The target was an HTH araC/xylS-type domain-containing protein from Bacteroidota.

Target sequence: METRQLYLHPELSLAEVAEELQVPRHHLTQALNTEIGRNFYTYINELRVKIFMEKVVDPRNKDYTFLSIAYDCGFNSKSTFNSVFKRITGFTPSEYLKSVGRIE

Starting nanobody, numbered sequentially along the chain: QVQLQESGGGLVQPGGSLRLSCAASGSISSFWIIGWYRQPPGKQREWVATIARNGAIKYADSVKGRFAISRDNAKNTVYLQMNDLKPEDTAVYYCNAFGSSGLSWGQGTQVTVSS

A model of the two together, with the target as the first chain:
């Protein structure tokens, strides 16, 4: 599975994965509805969180809001980002930002 | 690239204790968050406890008051002290870190709580 910028486009990522594996998209959809398929979305969300954590400490991104950075990482909503971030890291995004000195 | 290796698992009776270790091949002070995760039999991997670079600690509700995460930067090691263990704590335990290194899961260490 290539990890380049696939995390930005979840629906395109499904089609690209099906194309790369040379399987019909509905077979991939069936796999994603199983325990194995949920691991794929878990992997993508772990990658999105990792990229977010890197971007918010990068000085080049100091003038962007953390929510805009989350959207740039592929999250579609604030509530999804908050729940996924907390589930993966145990911290809220604000708590993480405090821990790395991005906010007071 | 820093590698993480878990150890300290084993078979223990309910109410018992274990201490897990997560040894890093490099400096752990460069990571923003280091944590423990576990995969119970037939279930997805779930978060257990994390420690941030500034020392802040978080626990999953299911382990609060029973587990304690700590780290030793000089030894590049993170620990999970597990007390009052229950059968529900049976899982493969993994450590993982978020920082400049890539995300990679090791083989983990098995913890089995059984009479």
């Amino acid at each position: 599975m290539e990890t380049r910028q696939l995390y930005l486009h979840p629906e395109l990522s499904l089609a690209e994965v099906a194309e790369e594996l040379q399987v019909p998209r509905h077979h991939l959809t069936q796999a994603l509805n199983t325990e194995i398929g949920r691991n794929f979305y878990t992997y993508i969300n772990e990658l999105r969180v990792k990229i977010f954590m890197e971007k918010v400490v990068d000085p080049r991104n100091k003038d962007y809001t953390f929510l805009s950075i989350a959207y740039d990482c592929g999250f579609n909503s604030k509530s999804t980002f908050n729940s996924v971030f907390k589930r993966i890291t145990g911290f809220t995004p604000s708590e993480y930002l405090k821990s790395v000195g991005r906010i007071e | 690239q820093v590698q993480l290796q878990e150890s300290g698992g084993g078979l223990v009776q309910p109410g018992g204790s274990l201490r897990l270790s997560c040894a890093a091949s490099g400096s752990i002070s460069s990571f923003w968050i280091i944590g423990w995760y576990r995969q119970p039999p037939g279930k997805q991997r779930e978060w257990v406890a994390t420690i941030a670079r500034n020392g802040a600690i978080k626990y999953a509700d299911s382990v609060k008051g029973r587990f304690a995460i700590s780290r030793d930067n000089a030894k590049n090691t993170v620990y999970l002290q597990m007390n009052d263990l229950k059968p529900e704590d049976t899982a493969v335990y993994y450590c993982n870190a978020f920082g400049s290194s890539g995300l990679s899961w090791g083989q983990g260490t098995q913890v089995t709580v059984s009479s």

All structures and outcomes here were computed, and no affinity was measured.

With Thr50Asp, binding was predicted to be far poorer than for the starting nanobody, the first incumbent. Binder Thr50, in CDR2, had hydrogen-bonded to the backbone of target Thr89, and the mutant could not be placed reliably on the target. Aspartate cannot donate a hydrogen bond as a hydroxyl does, and its charge may have been costly to bury.

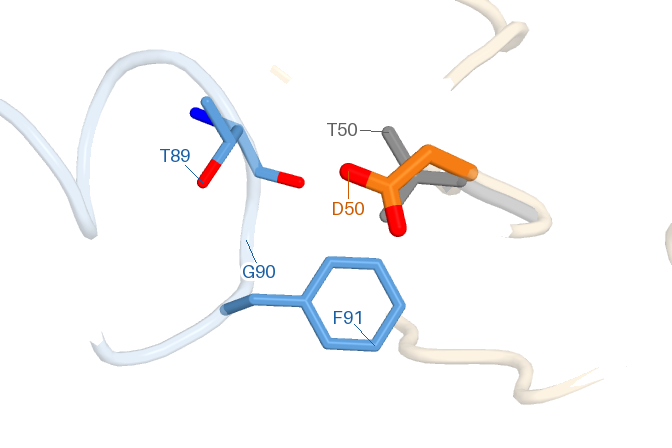
Thr50Asp overlaid on the earlier pose by target Thr89, Gly90 and Phe91, with the old side chain gray, the new one orange and the target blue. These views use one predicted model apiece and draw its polar contacts as dashes; only those that persist from model to model count as bonds in the text.

Once Thr50Tyr/Ser101Asp was introduced, the modelled nanobody bound much more loosely. No dependable complex emerged. Tyrosine carries its hydroxyl much farther out than threonine, probably too far to keep the bond to target Thr89. Binder Ser101, in CDR3, had only grazed target Lys50 and Glu54, and the effects of the two mutations could not be separated.

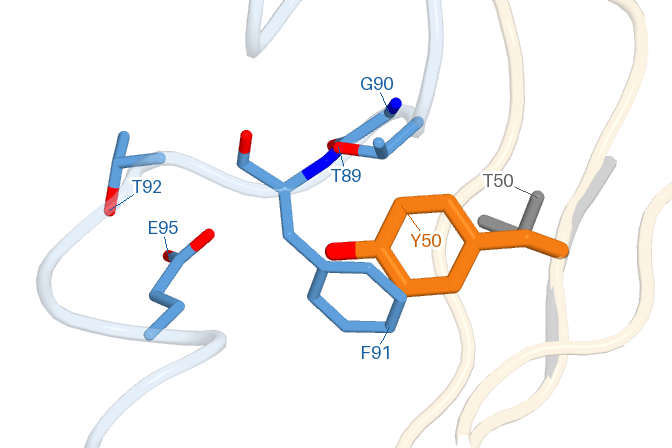
Thr50Tyr superimposed on the earlier pose, near target Thr89, Gly90, Phe91 and Glu95.

Ala56Ser/Gly99Ser was expected to improve binding, and this design became the incumbent. In CDR2, binder Ser56 rested against target Phe91 as alanine had. In CDR3, binder position 99 traded a faint contact with target Glu54 for one with Lys50. Binder Trp32 actually lost its contact with target Val100, and binder Trp105 its hydrogen bond to target Glu46. The contacts therefore did not explain the gain, and neither mutation could be credited alone.

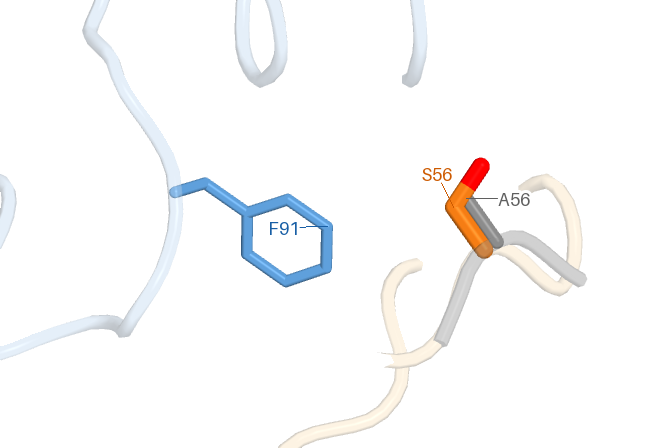
Ala56Ser beside target Phe91.

When Ala52Leu was made, predicted binding fell far below the incumbent's. Binder Ala52, in CDR2, had sat against target Phe91, whereas the leucine design had no trustworthy pose. Leucine would normally suit an aromatic neighbor, so the likely problem was a space with room for little more than a methyl group.

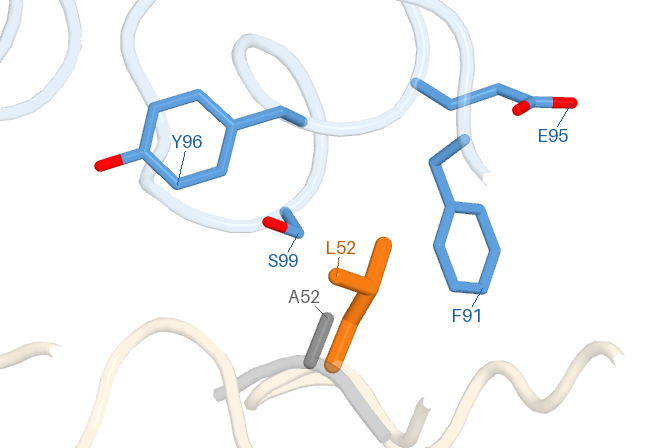
Ala52Leu among target Phe91, Glu95, Tyr96 and Ser99.

The Ser100Arg variant was computed to bind much more weakly. Binder Ser100, in CDR3, had only brushed target Lys50, yet with arginine the binding mode became uncertain. So slight an original contact offered little explanation.

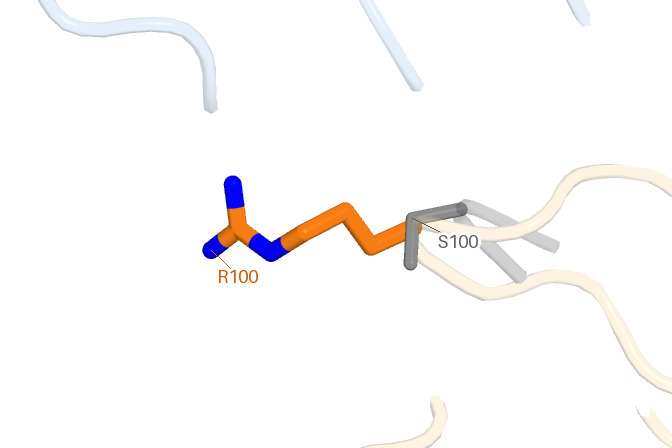
Ser100Arg, with no target residue near enough to draw.

Trp32Leu/Ile33Asn was predicted to compromise binding severely, and gave no convincing complex. These CDR1 residues had covered a largely hydrophobic patch: binder Trp32 lay on target Met53, Glu54, Val57 and Tyr96, and binder Ile33 on target Met53, Thr89, Phe91 and Tyr96. Shrinking one and making the other polar probably spoiled that coverage, though either mutation might have dominated.

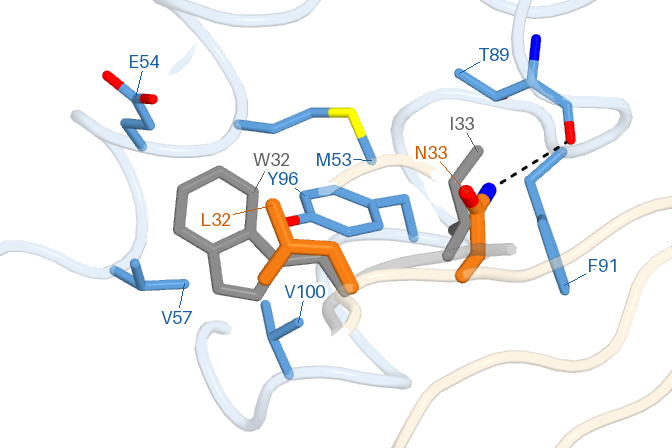
Trp32Leu/Ile33Asn with target Met53, Val57, Phe91, Tyr96 and their neighbors.

With Ser56His, binding was likely to be far poorer. Alanine and serine at this binder position had both fitted against target Phe91, but histidine left the nanobody without a well-defined placement. Its ring may simply have been too large for the site.

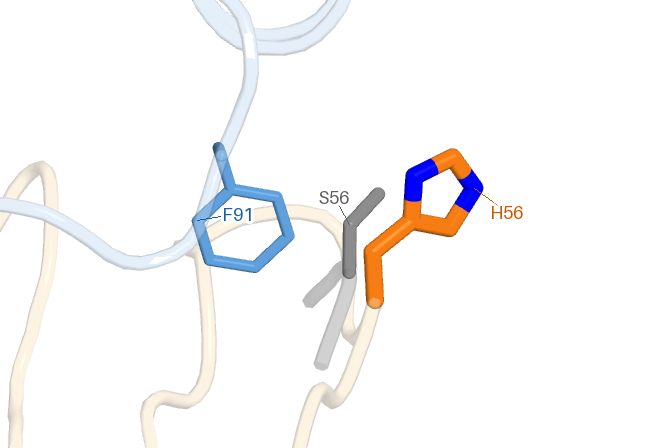
Ser56His next to target Phe91.

Once Thr50Ile/Asn54Phe was in place, the nanobody was predicted to hold the target much more loosely. Its pose could not be established. Isoleucine kept threonine's branching but lacked a hydroxyl for the target Thr89 backbone, while phenylalanine put a large ring where binder Asn54, also in CDR2, had touched target Ser99. Either change could have been responsible.

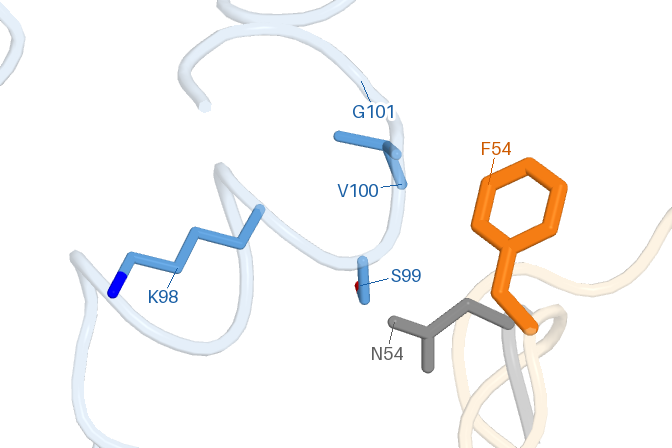
Asn54Phe laid onto the earlier pose, by target Lys98, Ser99 and Val100.

Ile33Pro/Lys58Leu badly compromised modelled binding, leaving no credible arrangement of the two chains. Binder Lys58, in CDR2, had lain along target Gly90 and Phe91 and formed a salt bridge with Glu95, which leucine cannot do. Proline may also have distorted CDR1 where binder Ile33 had met target Met53, Thr89, Phe91 and Tyr96. The pair did not reveal which mattered more.

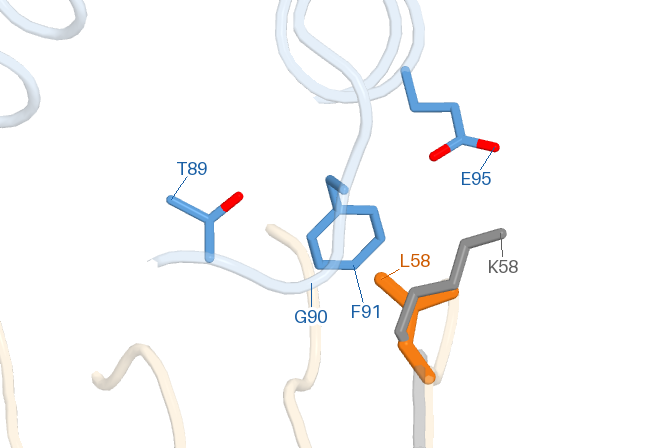
Lys58Leu overlaid on the earlier pose, near target Gly90, Phe91 and Glu95.

When Ser100Asp was made, binding was expected to be far poorer. The serine's light touch on target Lys50 might have suggested room for a salt bridge, but no reliable complex was obtained. Since both charges had fared badly here, simple electrostatics seemed an unlikely cause. The serine may instead have supported the shape of CDR3.

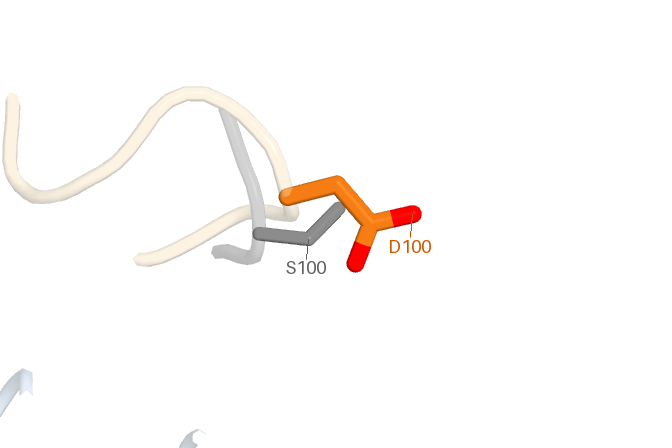
Ser100Asp superimposed on the earlier pose, with no target residue close enough to show.

The Ser56Thr variant was predicted to bind about as tightly as the incumbent, which stayed in place. Threonine kept both the hydroxyl and the contact with target Phe91. Taken with alanine, serine and histidine, this suggested that the position accepted small side chains, with an extra methyl bringing no clear benefit.

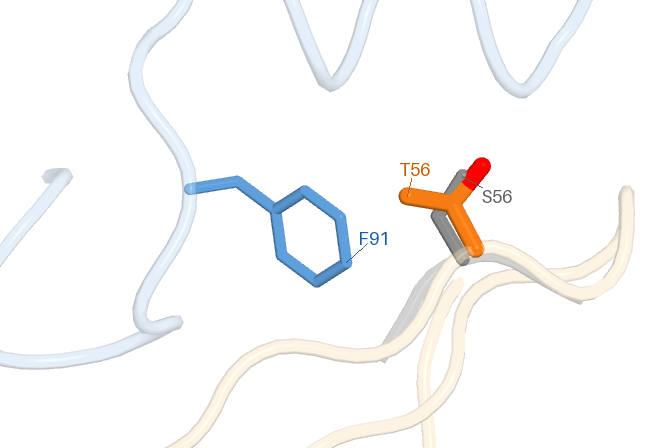
Ser56Thr alongside target Phe91.

Asn54Met/Ile57Leu left computed binding essentially unchanged, and the incumbent was kept. The nanobody took a different pose, however. Binder Met54 lay against target Glu35 and made a backbone hydrogen bond with it, whereas asparagine had contacted target Ser99. Binder position 57, in CDR2, lost its marginal contact with target Phe91. The tie therefore said little about whether the original interface tolerated either mutation.

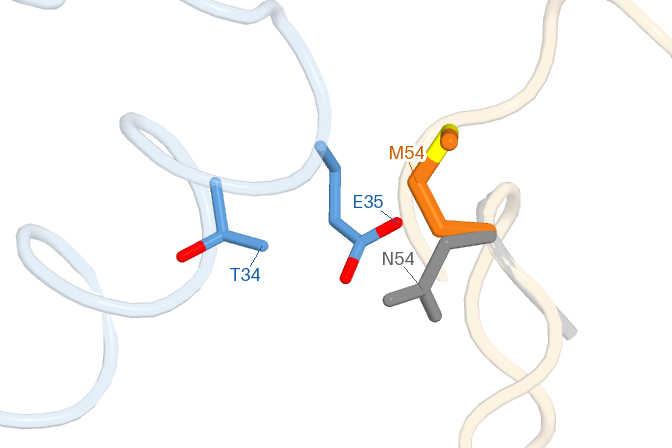
Asn54Met near target Thr34 and Glu35, with the old binder laid onto the new pose.

With Asn54Tyr/Gly102His, binding was likely to be poorer. Binder Tyr54 reached target Val100 as well as Ser99, while His102, in CDR3, made no persistent contact where glycine had skimmed target Lys50. Binder Ser100 gained a backbone hydrogen bond to target Glu54, and binder Trp105 recovered its bond to target Glu46. Binder Trp32, however, picked up target Val100 while losing Met53 and Glu54. That loss may have outweighed the additions, though it could not be assigned to one mutation.

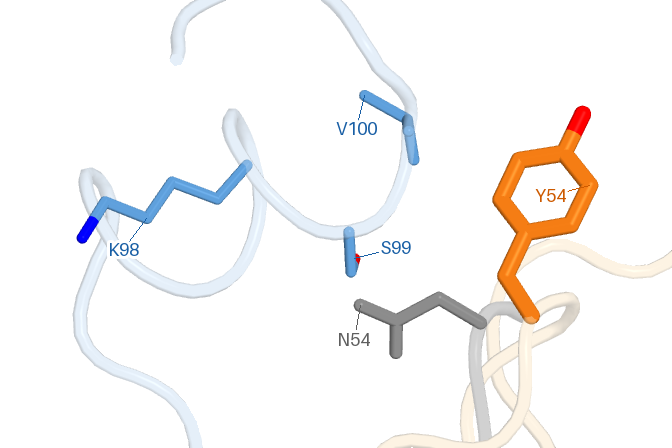
Asn54Tyr beside target Lys98, Ser99 and Val100.

Once Lys58Arg was introduced, the modelled nanobody bound far more loosely. The charge was conserved, yet no dependable pose remained. Lysine's slender chain had followed target Gly90 and Phe91 to reach Glu95, and arginine's broad guanidinium group perhaps could not fit the same path.

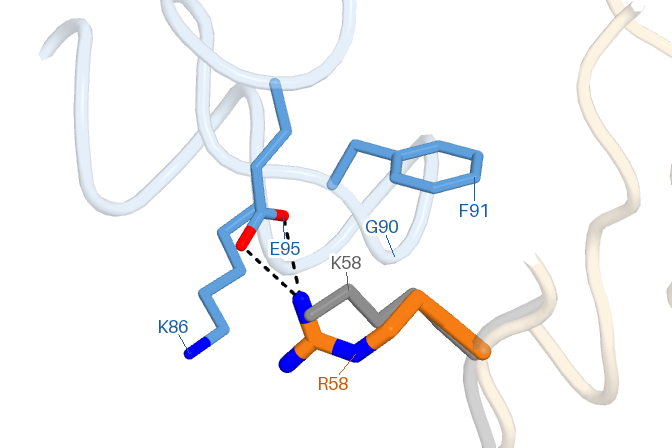
Lys58Arg with target Lys86, Gly90, Phe91 and Glu95.

Phe98Tyr was expected to improve binding, and it joined Ala56Ser/Gly99Ser in the new incumbent. This CDR3 ring stayed against target Val49, Lys50 and Met53 but gave up Ile88. Binder Trp32 regained target Val100, and binder Leu103 moved from target Glu46 to Lys50. No hydrogen bond to the target was seen for the added hydroxyl, so the benefit may have come from a subtle reseating of the interface.

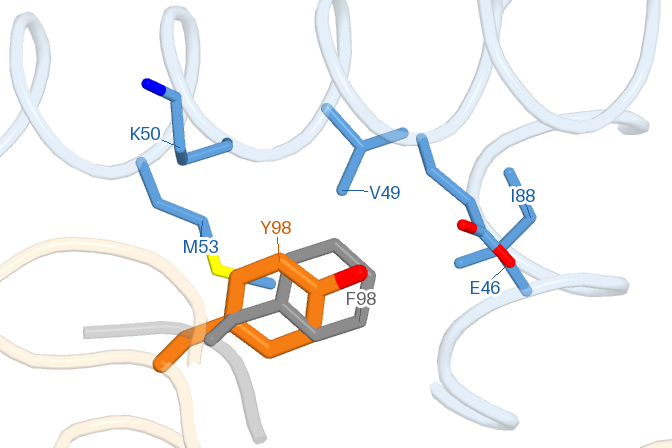
Phe98Tyr among target Glu46, Val49, Lys50, Met53 and Ile88.

When Asn54Arg was made, predicted binding was far poorer than for that incumbent. Arginine kept the contact with target Ser99, added a backbone-to-backbone hydrogen bond with it, and formed a salt bridge with target Glu104. Binder Trp32 again lost target Val100, but the contacts did not account well for so large a drop. A salt bridge to the target's presumably mobile last residue may have been worth little.

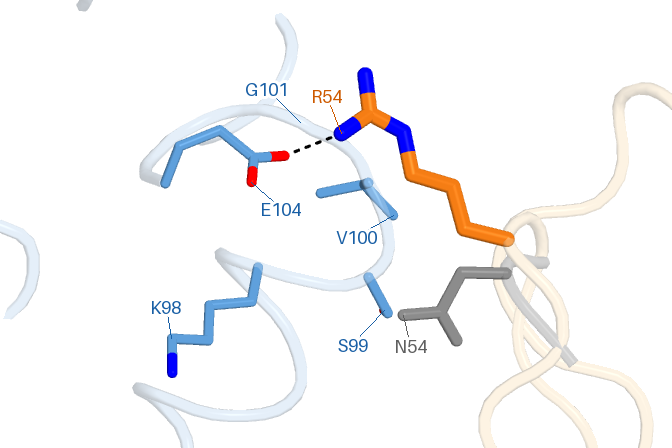
Asn54Arg near target Ser99, Val100 and Glu104.

The Trp32Val variant was computed to bind much more weakly. Valine still touched target Tyr96 and Val100 but no longer reached Met53, Glu54 or Val57. Binder Arg53 lost its contact and hydrogen bond with target Val100, and binder Thr50 its packing against target Thr89. Binder Gln44 gained a hydrogen bond to target Asn39, evidently without compensating. As with leucine earlier, a smaller hydrophobic side chain seemed unable to replace the broad indole.

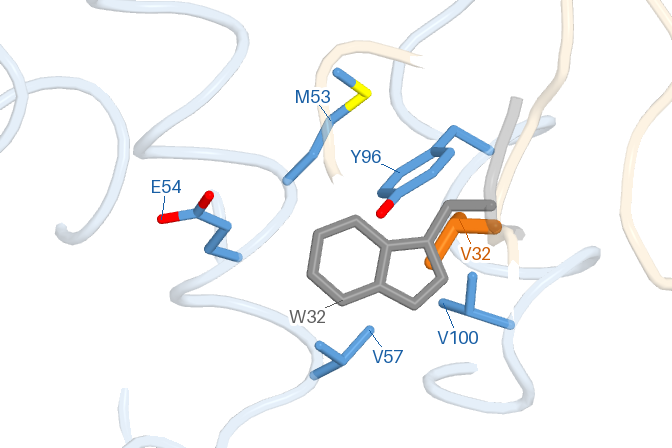
Trp32Val with target Met53, Glu54, Val57, Tyr96 and Val100.

The best design overall was Ala56Ser/Phe98Tyr/Gly99Ser, predicted to bind far better than the starting nanobody and with a confidently modelled interface.

Final sequence: QVQLQESGGGLVQPGGSLRLSCAASGSISSFWIIGWYRQPPGKQREWVATIARNGSIKYADSVKGRFAISRDNAKNTVYLQMNDLKPEDTAVYYCNAYSSSGLSWGQGTQVTVSS

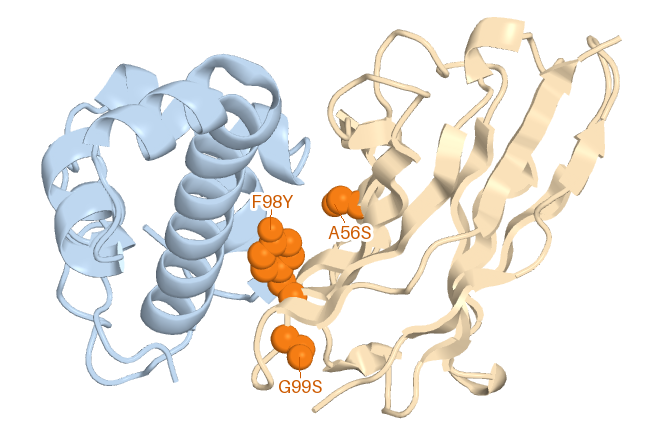
The whole final complex, with the target pale blue, the binder pale orange and the side chains that differ from the start as orange spheres.

The predictions favored broad coverage of the target's hydrophobic surface around Met53, Val57, Phe91 and Tyr96, supplied by binder Trp32 and Ile33. They also favored an aromatic at binder position 98 against target Val49, Lys50 and Met53, with tyrosine ahead of phenylalanine.

Around target Thr89, Gly90 and Phe91, a close fit appeared to matter most. The preferred binder residues were Thr50 for its hydrogen bond to the target backbone, Ala52, a small residue such as serine or threonine at 56, and Lys58 reaching target Glu95. Binder framework residues contributed too, though they were never varied: Tyr37 bonded to the backbone of target Ile88, Arg45 paired with target Glu46, and Trp47 lay on target Thr89 and Gly90.

On the binder, the predictions argued against shrinking Trp32, adding bulk at 52 or 56, replacing Thr50 or Lys58, and charging position 100. No design that enlarged Asn54 came out ahead, even when it added contacts.